The nanobody covers the C-terminal helix of a thioredoxin family protein from Flavobacteriaceae, along with a neighboring strand and loops. The surface mixes aromatic and aliphatic side chains with a few charged ones.

Target sequence: MTPKIIQTEEEYKEVIENNDSVLIYFGTQSCGVSESMEEKVYGLIEEKFPKIKFFYVNINFSPKITATYNAFSEPTVLVYFSGKEYVRKSRHFGLFELENAIERIYNIFY

Starting nanobody: QVKLQESGGGLVQPGESLTLSCAVSVRFSDLAAVGWYRQAPGKQREMVASIKIFGKIDYLDSVKGRFTVSRDNTKNTVKLQMNSLKPEDTAIYYCNAKRALPEGDIDYWGQGTQVTVSS

Numbering runs sequentially along each chain, not by an antibody scheme. All structures and binding outcomes here are computer predictions, not measurements.

At the start, the binder's CDR1 reaches target S82, K84 and F109. CDR2 gathers around target F109 and Y110 at the end of the chain, while CDR3 lies against target Y86, R104 and I108. Each variant is compared with the working design, meaning the best one so far.

## Variant 1: D30N

What D30N does, basically, is cut predicted binding sharply. Binder D30, in CDR1, forms a salt bridge with target K84, and with asparagine there the model finds no reliable pose. The two side chains are nearly the same size, so the lost negative charge is the likely cause. D30 stays.

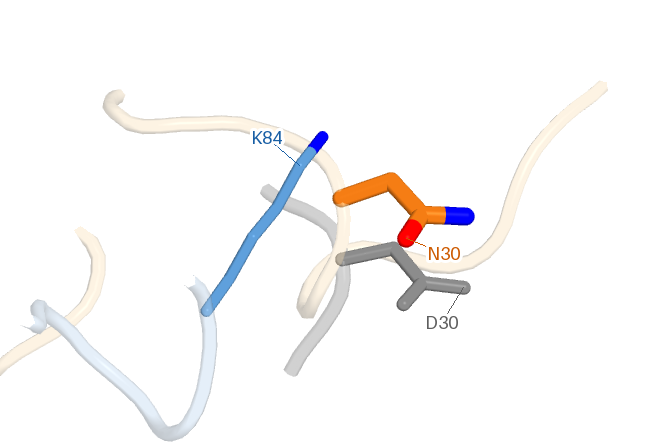
D30N beside target K84, with the old side chain in gray, the new one in orange and target residues in blue. Only one of the repeated predictions is pictured each time, with dashes for its possible hydrogen bonds; the text follows the consensus of the predictions, so the two can differ.

## Variant 2: A100V

Once A100V is in the sequence, predicted affinity is lower. This CDR3 alanine nestles against target Y86, I108 and F109, whereas the valine variant cannot be placed with confidence. The patch is hydrophobic, but it may lack room for a branched side chain, and alanine is kept.

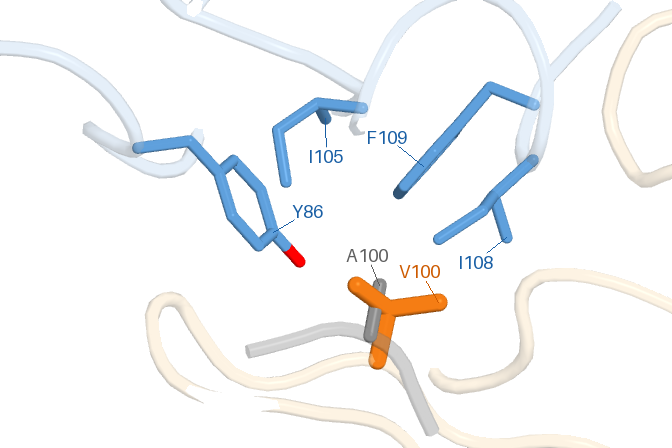
A100V with target Y86, I105, I108 and F109.

## Variant 3: S29G

Relative to the working design, S29G seems to disfavor complex formation in the model. Binder S29 hydrogen-bonds to target S82 through its backbone. Glycine could in principle do the same, yet no dependable pose emerges. Perhaps the added flexibility unsettles CDR1, so serine remains.

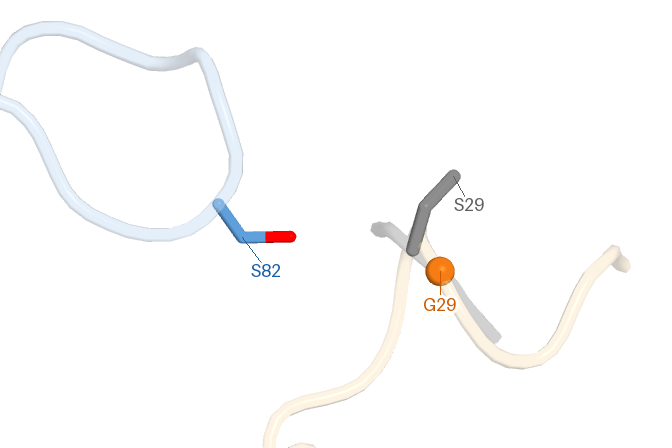
S29G next to target S82.

## Variant 4: D105L

What D105L does is boost predicted binding. The CDR3 aspartate only grazes target R104 and I108, while leucine settles against I108, a more natural partner for a nonpolar side chain. That gain apparently outweighs two losses nearby: binder A100's contact with I108 and binder L101's backbone hydrogen bond to R104. D105L joins the working design.

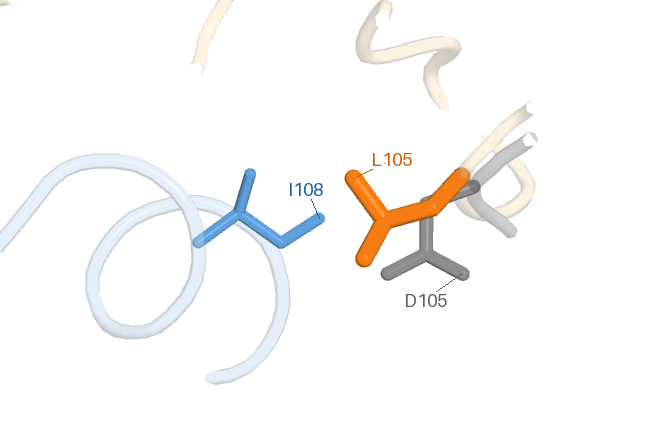
D105L alongside target I108.

## Variant 5: L101Y

With L101Y in place, expected affinity is about the same. In the current design, this CDR3 leucine just brushes target Y86 and I105. Tyrosine does little more, adding a glancing touch on target R104. The ring seems to find nothing to grip, and leucine is retained.

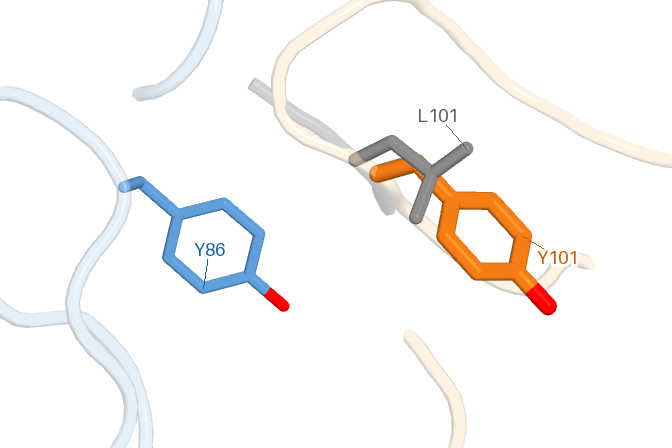
L101Y near target Y86.

## Variant 6: F54L

Compared with the working design, F54L is predicted to disfavor the complex. Binder F54, in CDR2, rests against target D20, S82, F109 and Y110. Leucine reaches the same residues, but binder I53 comes off F109, and a backbone hydrogen bond that binder A100 now makes to target Y86 disappears. The ring may help seat the other loops, so it stays.

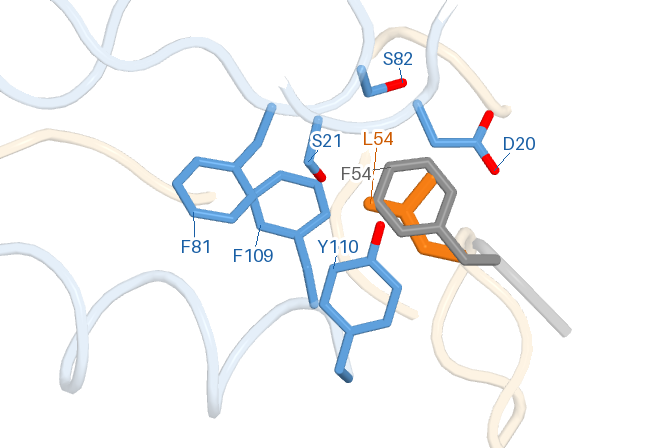
F54L among target D20, S21, F81, S82, F109 and Y110.

## Variant 7: I53K

The effect of I53K is to reduce predicted binding. This CDR2 isoleucine leans on target F109. Lysine keeps that contact and adds a hydrogen bond to target S82, but binder S29 loses its own bond to S82. Trading one bond for another while putting a charge beside a hydrophobic patch looks like a poor exchange, and it is not adopted.

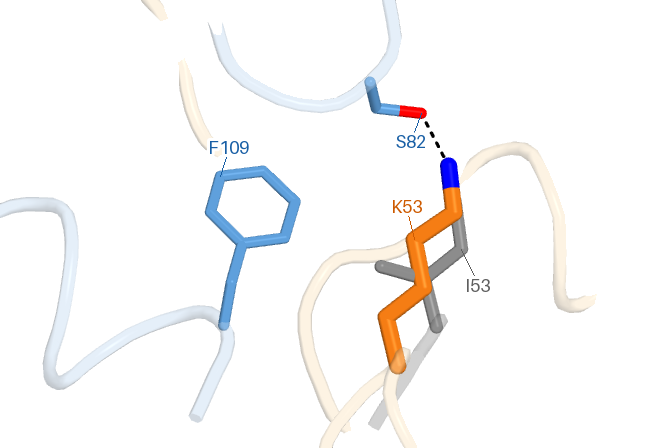
I53K with target S82 and F109.

## Variant 8: I53W

Once I53W goes in, computed affinity is far lower. Isoleucine's contact with target F109 gives way to a complex the model cannot settle on. Tryptophan is also hydrophobic, so its bulk or shape is the more plausible problem. I53 is kept.

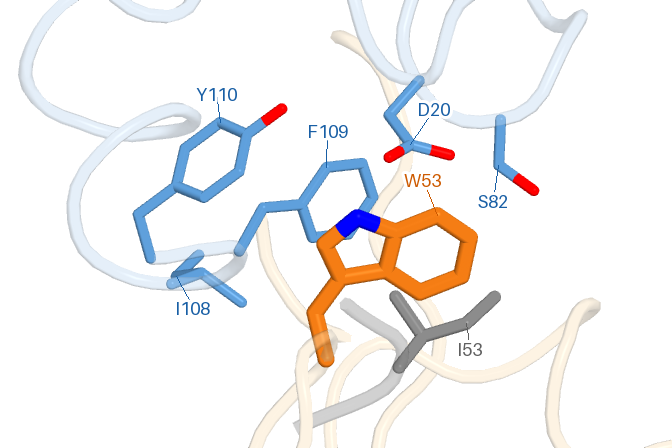
I53W with target D20, S82, I108, F109 and Y110.

## Variant 9: F54N

Against the working design, F54N strongly disfavors the modelled complex. Phenylalanine's packing on target D20, S82, F109 and Y110 is replaced by no convincing pose at all. A small polar amide presumably cannot cover the target's aromatic rings, and the substitution is dropped.

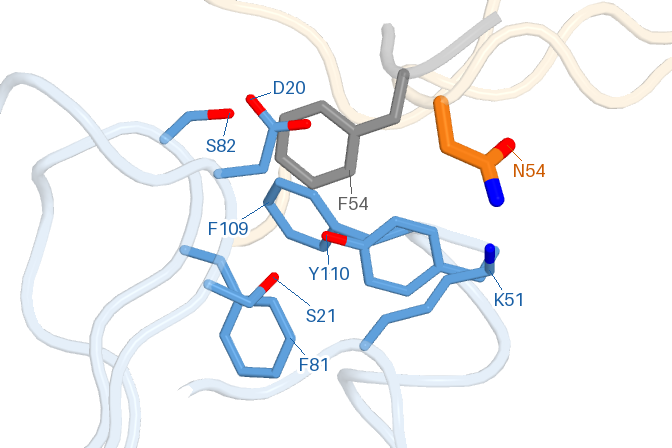
F54N amid target D20, S21, K51, F81, S82, F109 and Y110.

## Variant 10: F54K

What F54K does is weaken predicted binding severely. Lysine might be imagined pairing with target D20, which the phenylalanine touches, but the model gives no trustworthy pose. Any charge attraction seems unable to replace the ring's packing against target F109 and Y110. F54 remains.

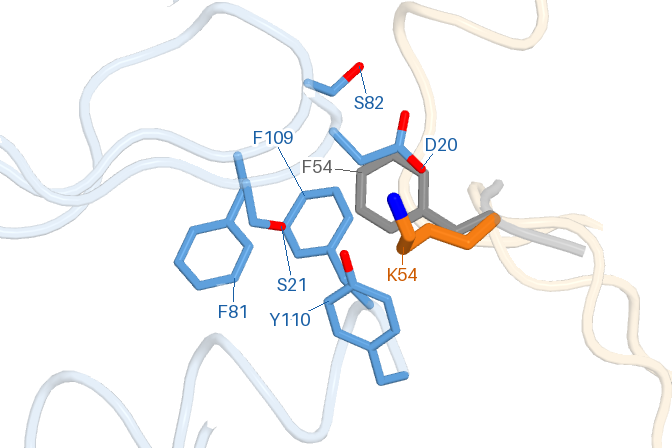
F54K laid onto the earlier design's pose, with target D20, S21, F81, S82, F109 and Y110.

## Variant 11: A33I

With A33I in the sequence, predicted affinity is much higher. The CDR1 alanine has no consistent contact with the target, and isoleucine only skims target I108. Meanwhile, binder L101 regains its backbone hydrogen bond to target R104.

Such light contact hardly explains so large a gain. The bigger side chain may brace CDR3 in a suitable shape, though that is an inference. A33I is carried forward together with D105L.

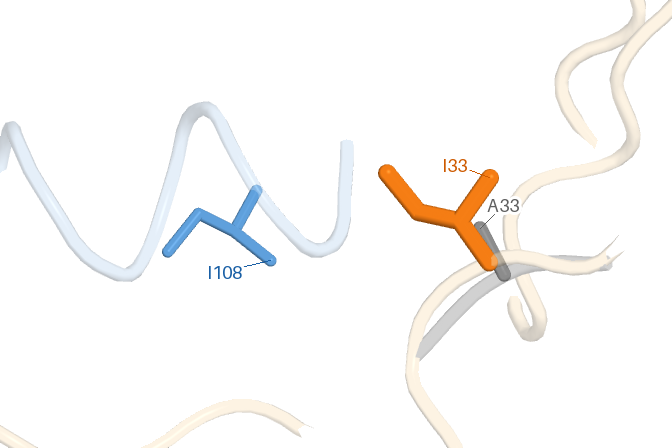
A33I near target I108.

## Variant 12: F54L with I33 present

Relative to the updated working design, F54L again seems to disfavor the predicted complex. Leucine holds on to target D20, F109 and Y110 but lets go of S82. Over in CDR3, binder A100 loses its hydrogen bond to target Y86, and binder P102 stops packing there. This supports the idea that the ring positions more than its own loop, and F54 is retained.

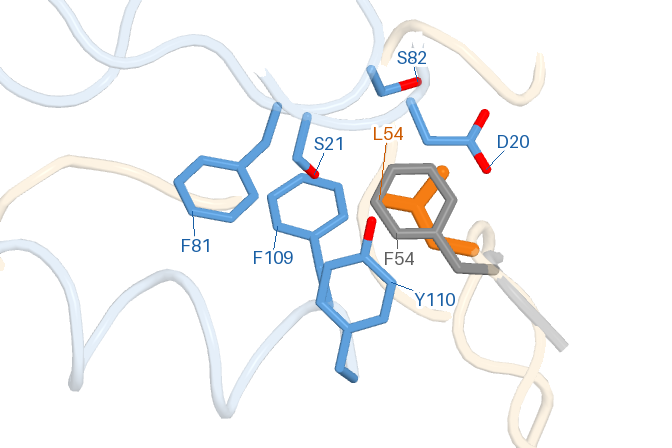
F54L with target D20, S21, F81, S82, F109 and Y110.

## Variant 13: K52I

What K52I does, basically, is slash predicted binding. This CDR2 lysine lies along target I108, F109 and Y110 and hydrogen-bonds to the backbone of target N107. The isoleucine variant has no reliable pose.

Lysine probably suits the spot because its long carbon chain packs while its amine meets the end of the helix, where carbonyls are exposed. Isoleucine has neither the reach nor the donor, so K52 stays.

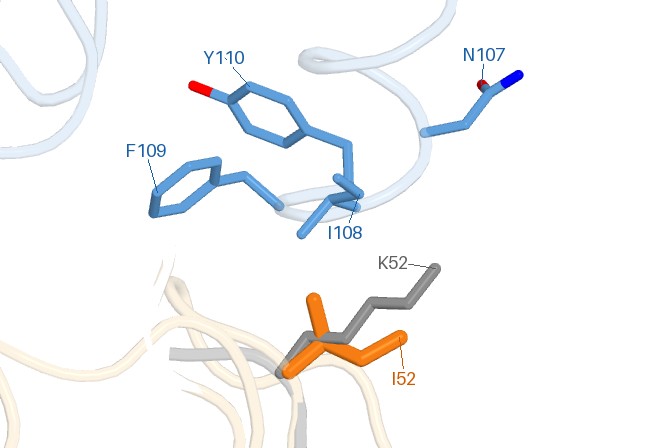
K52I overlaid on the earlier design's pose, with target N107, I108, F109 and Y110.

## Variant 14: L101D

Once L101D is introduced, expected affinity is lower. Leucine's backbone hydrogen bond to target R104 disappears, and aspartate merely brushes target Y86, forming no salt bridge with the arginine. Because the lost bond belongs to the backbone, the side chain probably acts through the shape of the loop. Leucine is kept.

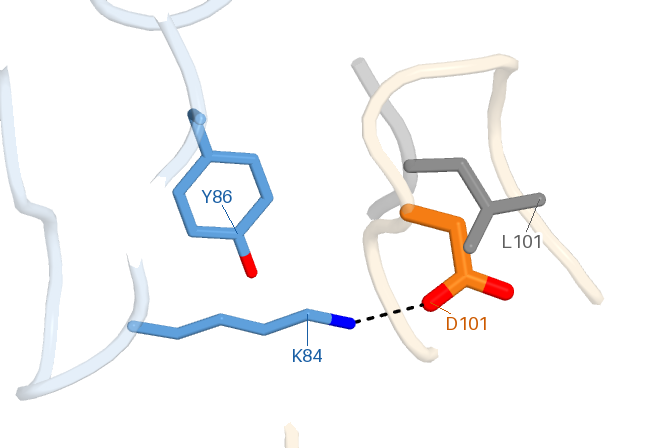
L101D with target K84 and Y86.

## Variant 15: F54I

Next to the working design, F54I is predicted to disfavor the complex heavily. Isoleucine still meets target D20, F109 and Y110, though not S82. Binder A100 picks up target I108, but the hydrogen bonds from binder S29 to S82 and from A100 to target Y86 both go, as does binder K52's packing on F109. A side chain branched close to the backbone seems a poor stand-in for the ring, and it is set aside.

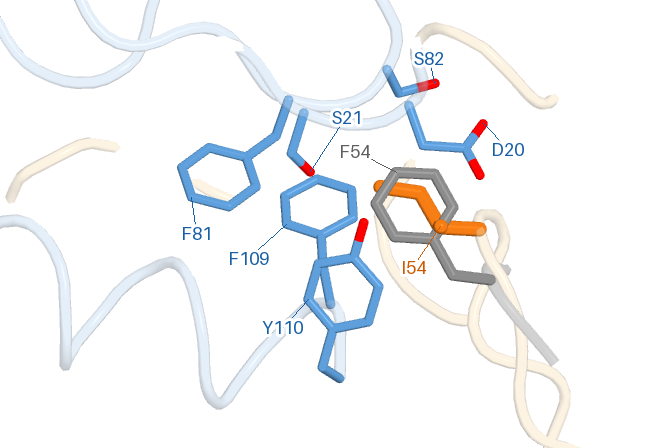
F54I surrounded by target D20, S21, F81, S82, F109 and Y110.

## Variant 16: L101R

What L101R does is reduce computed binding. Arginine makes only fleeting contact with target Y86 and I105, and the backbone hydrogen bonds from binder positions 101 and 100, to target R104 and Y86 respectively, are lost. Since aspartate also fares worse, simple repulsion from R104 is unlikely to be the whole story. Either charge may disturb the loop, and L101 remains.

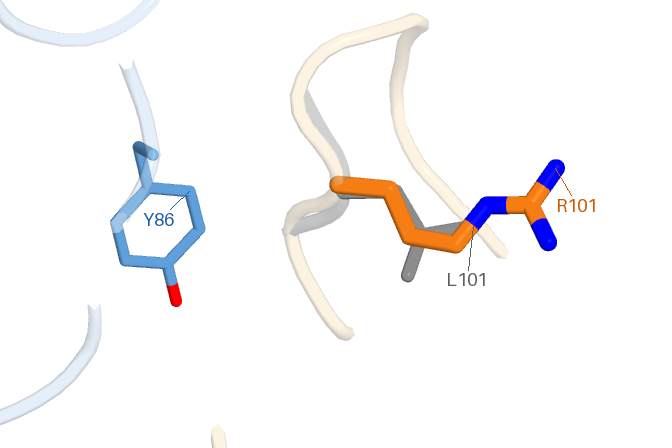
L101R beside target Y86.

## Variant 17: F54V

With F54V in place, modelled affinity is far lower. Where phenylalanine spans target D20, S82, F109 and Y110, valine yields no credible pose. It shares isoleucine's branching and is shorter still, so it probably fills the site poorly. The working design is unchanged.

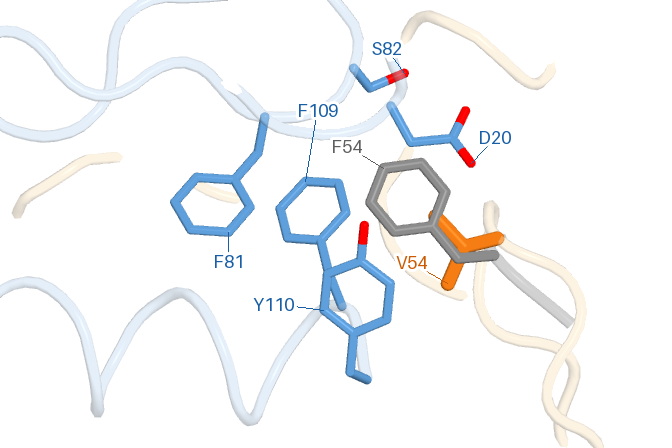
F54V with target D20, F81, S82, F109 and Y110.

## Variant 18: L105D

Relative to the working design, L105D seems to disfavor the predicted complex. Restoring the original aspartate swaps leucine's packing on target I108 for faint contact with R104 and I108. Binder A100 regains I108 but stops packing against target Y86. Leucine thus appears to help with or without A33I, and it stays.

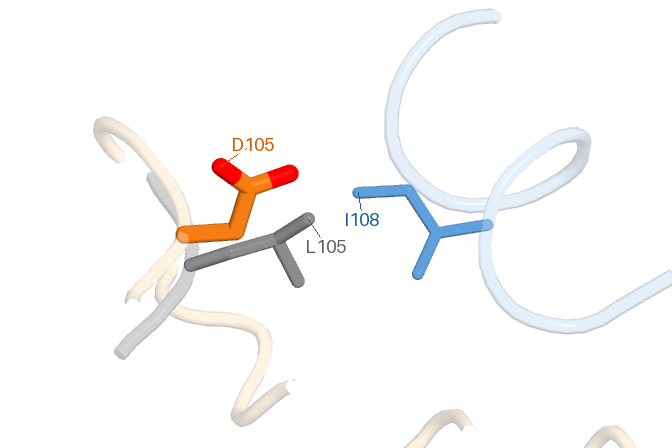
L105D next to target I108.

## Variant 19: F54R

What F54R does is lower predicted binding drastically. Arginine can in principle stack on aromatics or pair with target D20, yet the model cannot place this variant with any certainty. As with lysine, a flexible charged side chain appears unable to replace the ring against target F109 and Y110. F54 is kept.

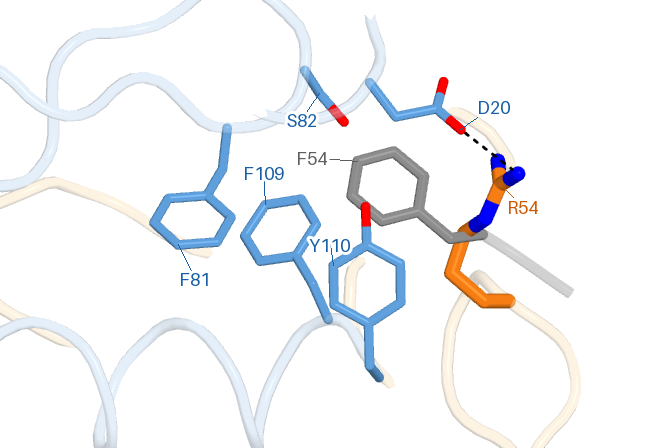
F54R with target D20, F81, S82, F109 and Y110.

## What this target wants from a binder

The best design overall is A33I/D105L. It is predicted to bind far better than the starting nanobody, although the model is only moderately confident in its interface.

Final sequence: QVKLQESGGGLVQPGESLTLSCAVSVRFSDLAIVGWYRQAPGKQREMVASIKIFGKIDYLDSVKGRFTVSRDNTKNTVKLQMNSLKPEDTAIYYCNAKRALPEGLIDYWGQGTQVTVSS

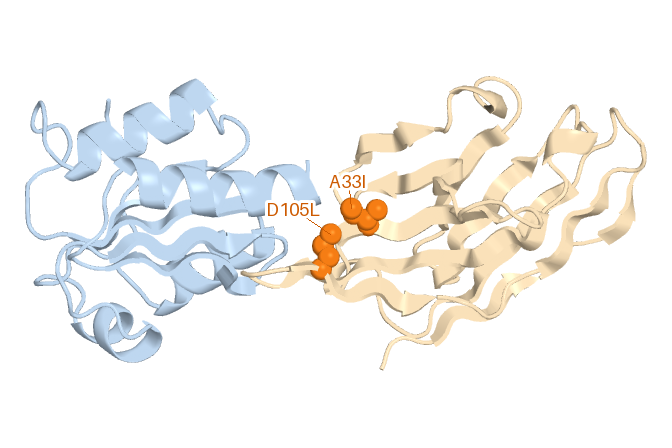
The whole final complex, with the target in pale blue, the binder in pale orange and the side chains that differ from the start as orange spheres.

The predictions favor close, well-shaped packing around target I108, F109 and Y110, where binder A32, K52, I53, F54, A100 and L105 converge. Phenylalanine is preferred at binder position 54 over every aliphatic, polar or charged replacement tried, though other aromatics are untested. Position 53 favors isoleucine over lysine or tryptophan, and position 100 favors alanine over valine. Larger hydrophobic side chains pay off elsewhere: leucine at 105 against target I108, and isoleucine at 33, probably as support for the loops.

Around that core, the predictions favor specific polar anchors: an aspartate at binder position 30 for target K84, and a lysine at 52 for the backbone of target N107. Binder S29, A100, L101 and P102 add backbone hydrogen bonds to target S82, Y86 and R104. Position 101 does about equally well with leucine or tyrosine, a comparison made only before A33I.

The changes to avoid, going by these predictions, are glycine at 29, extra bulk at 53 or 100, charges at 53, 54 or 101, aspartate at 105, and removal of D30, K52 or the F54 ring.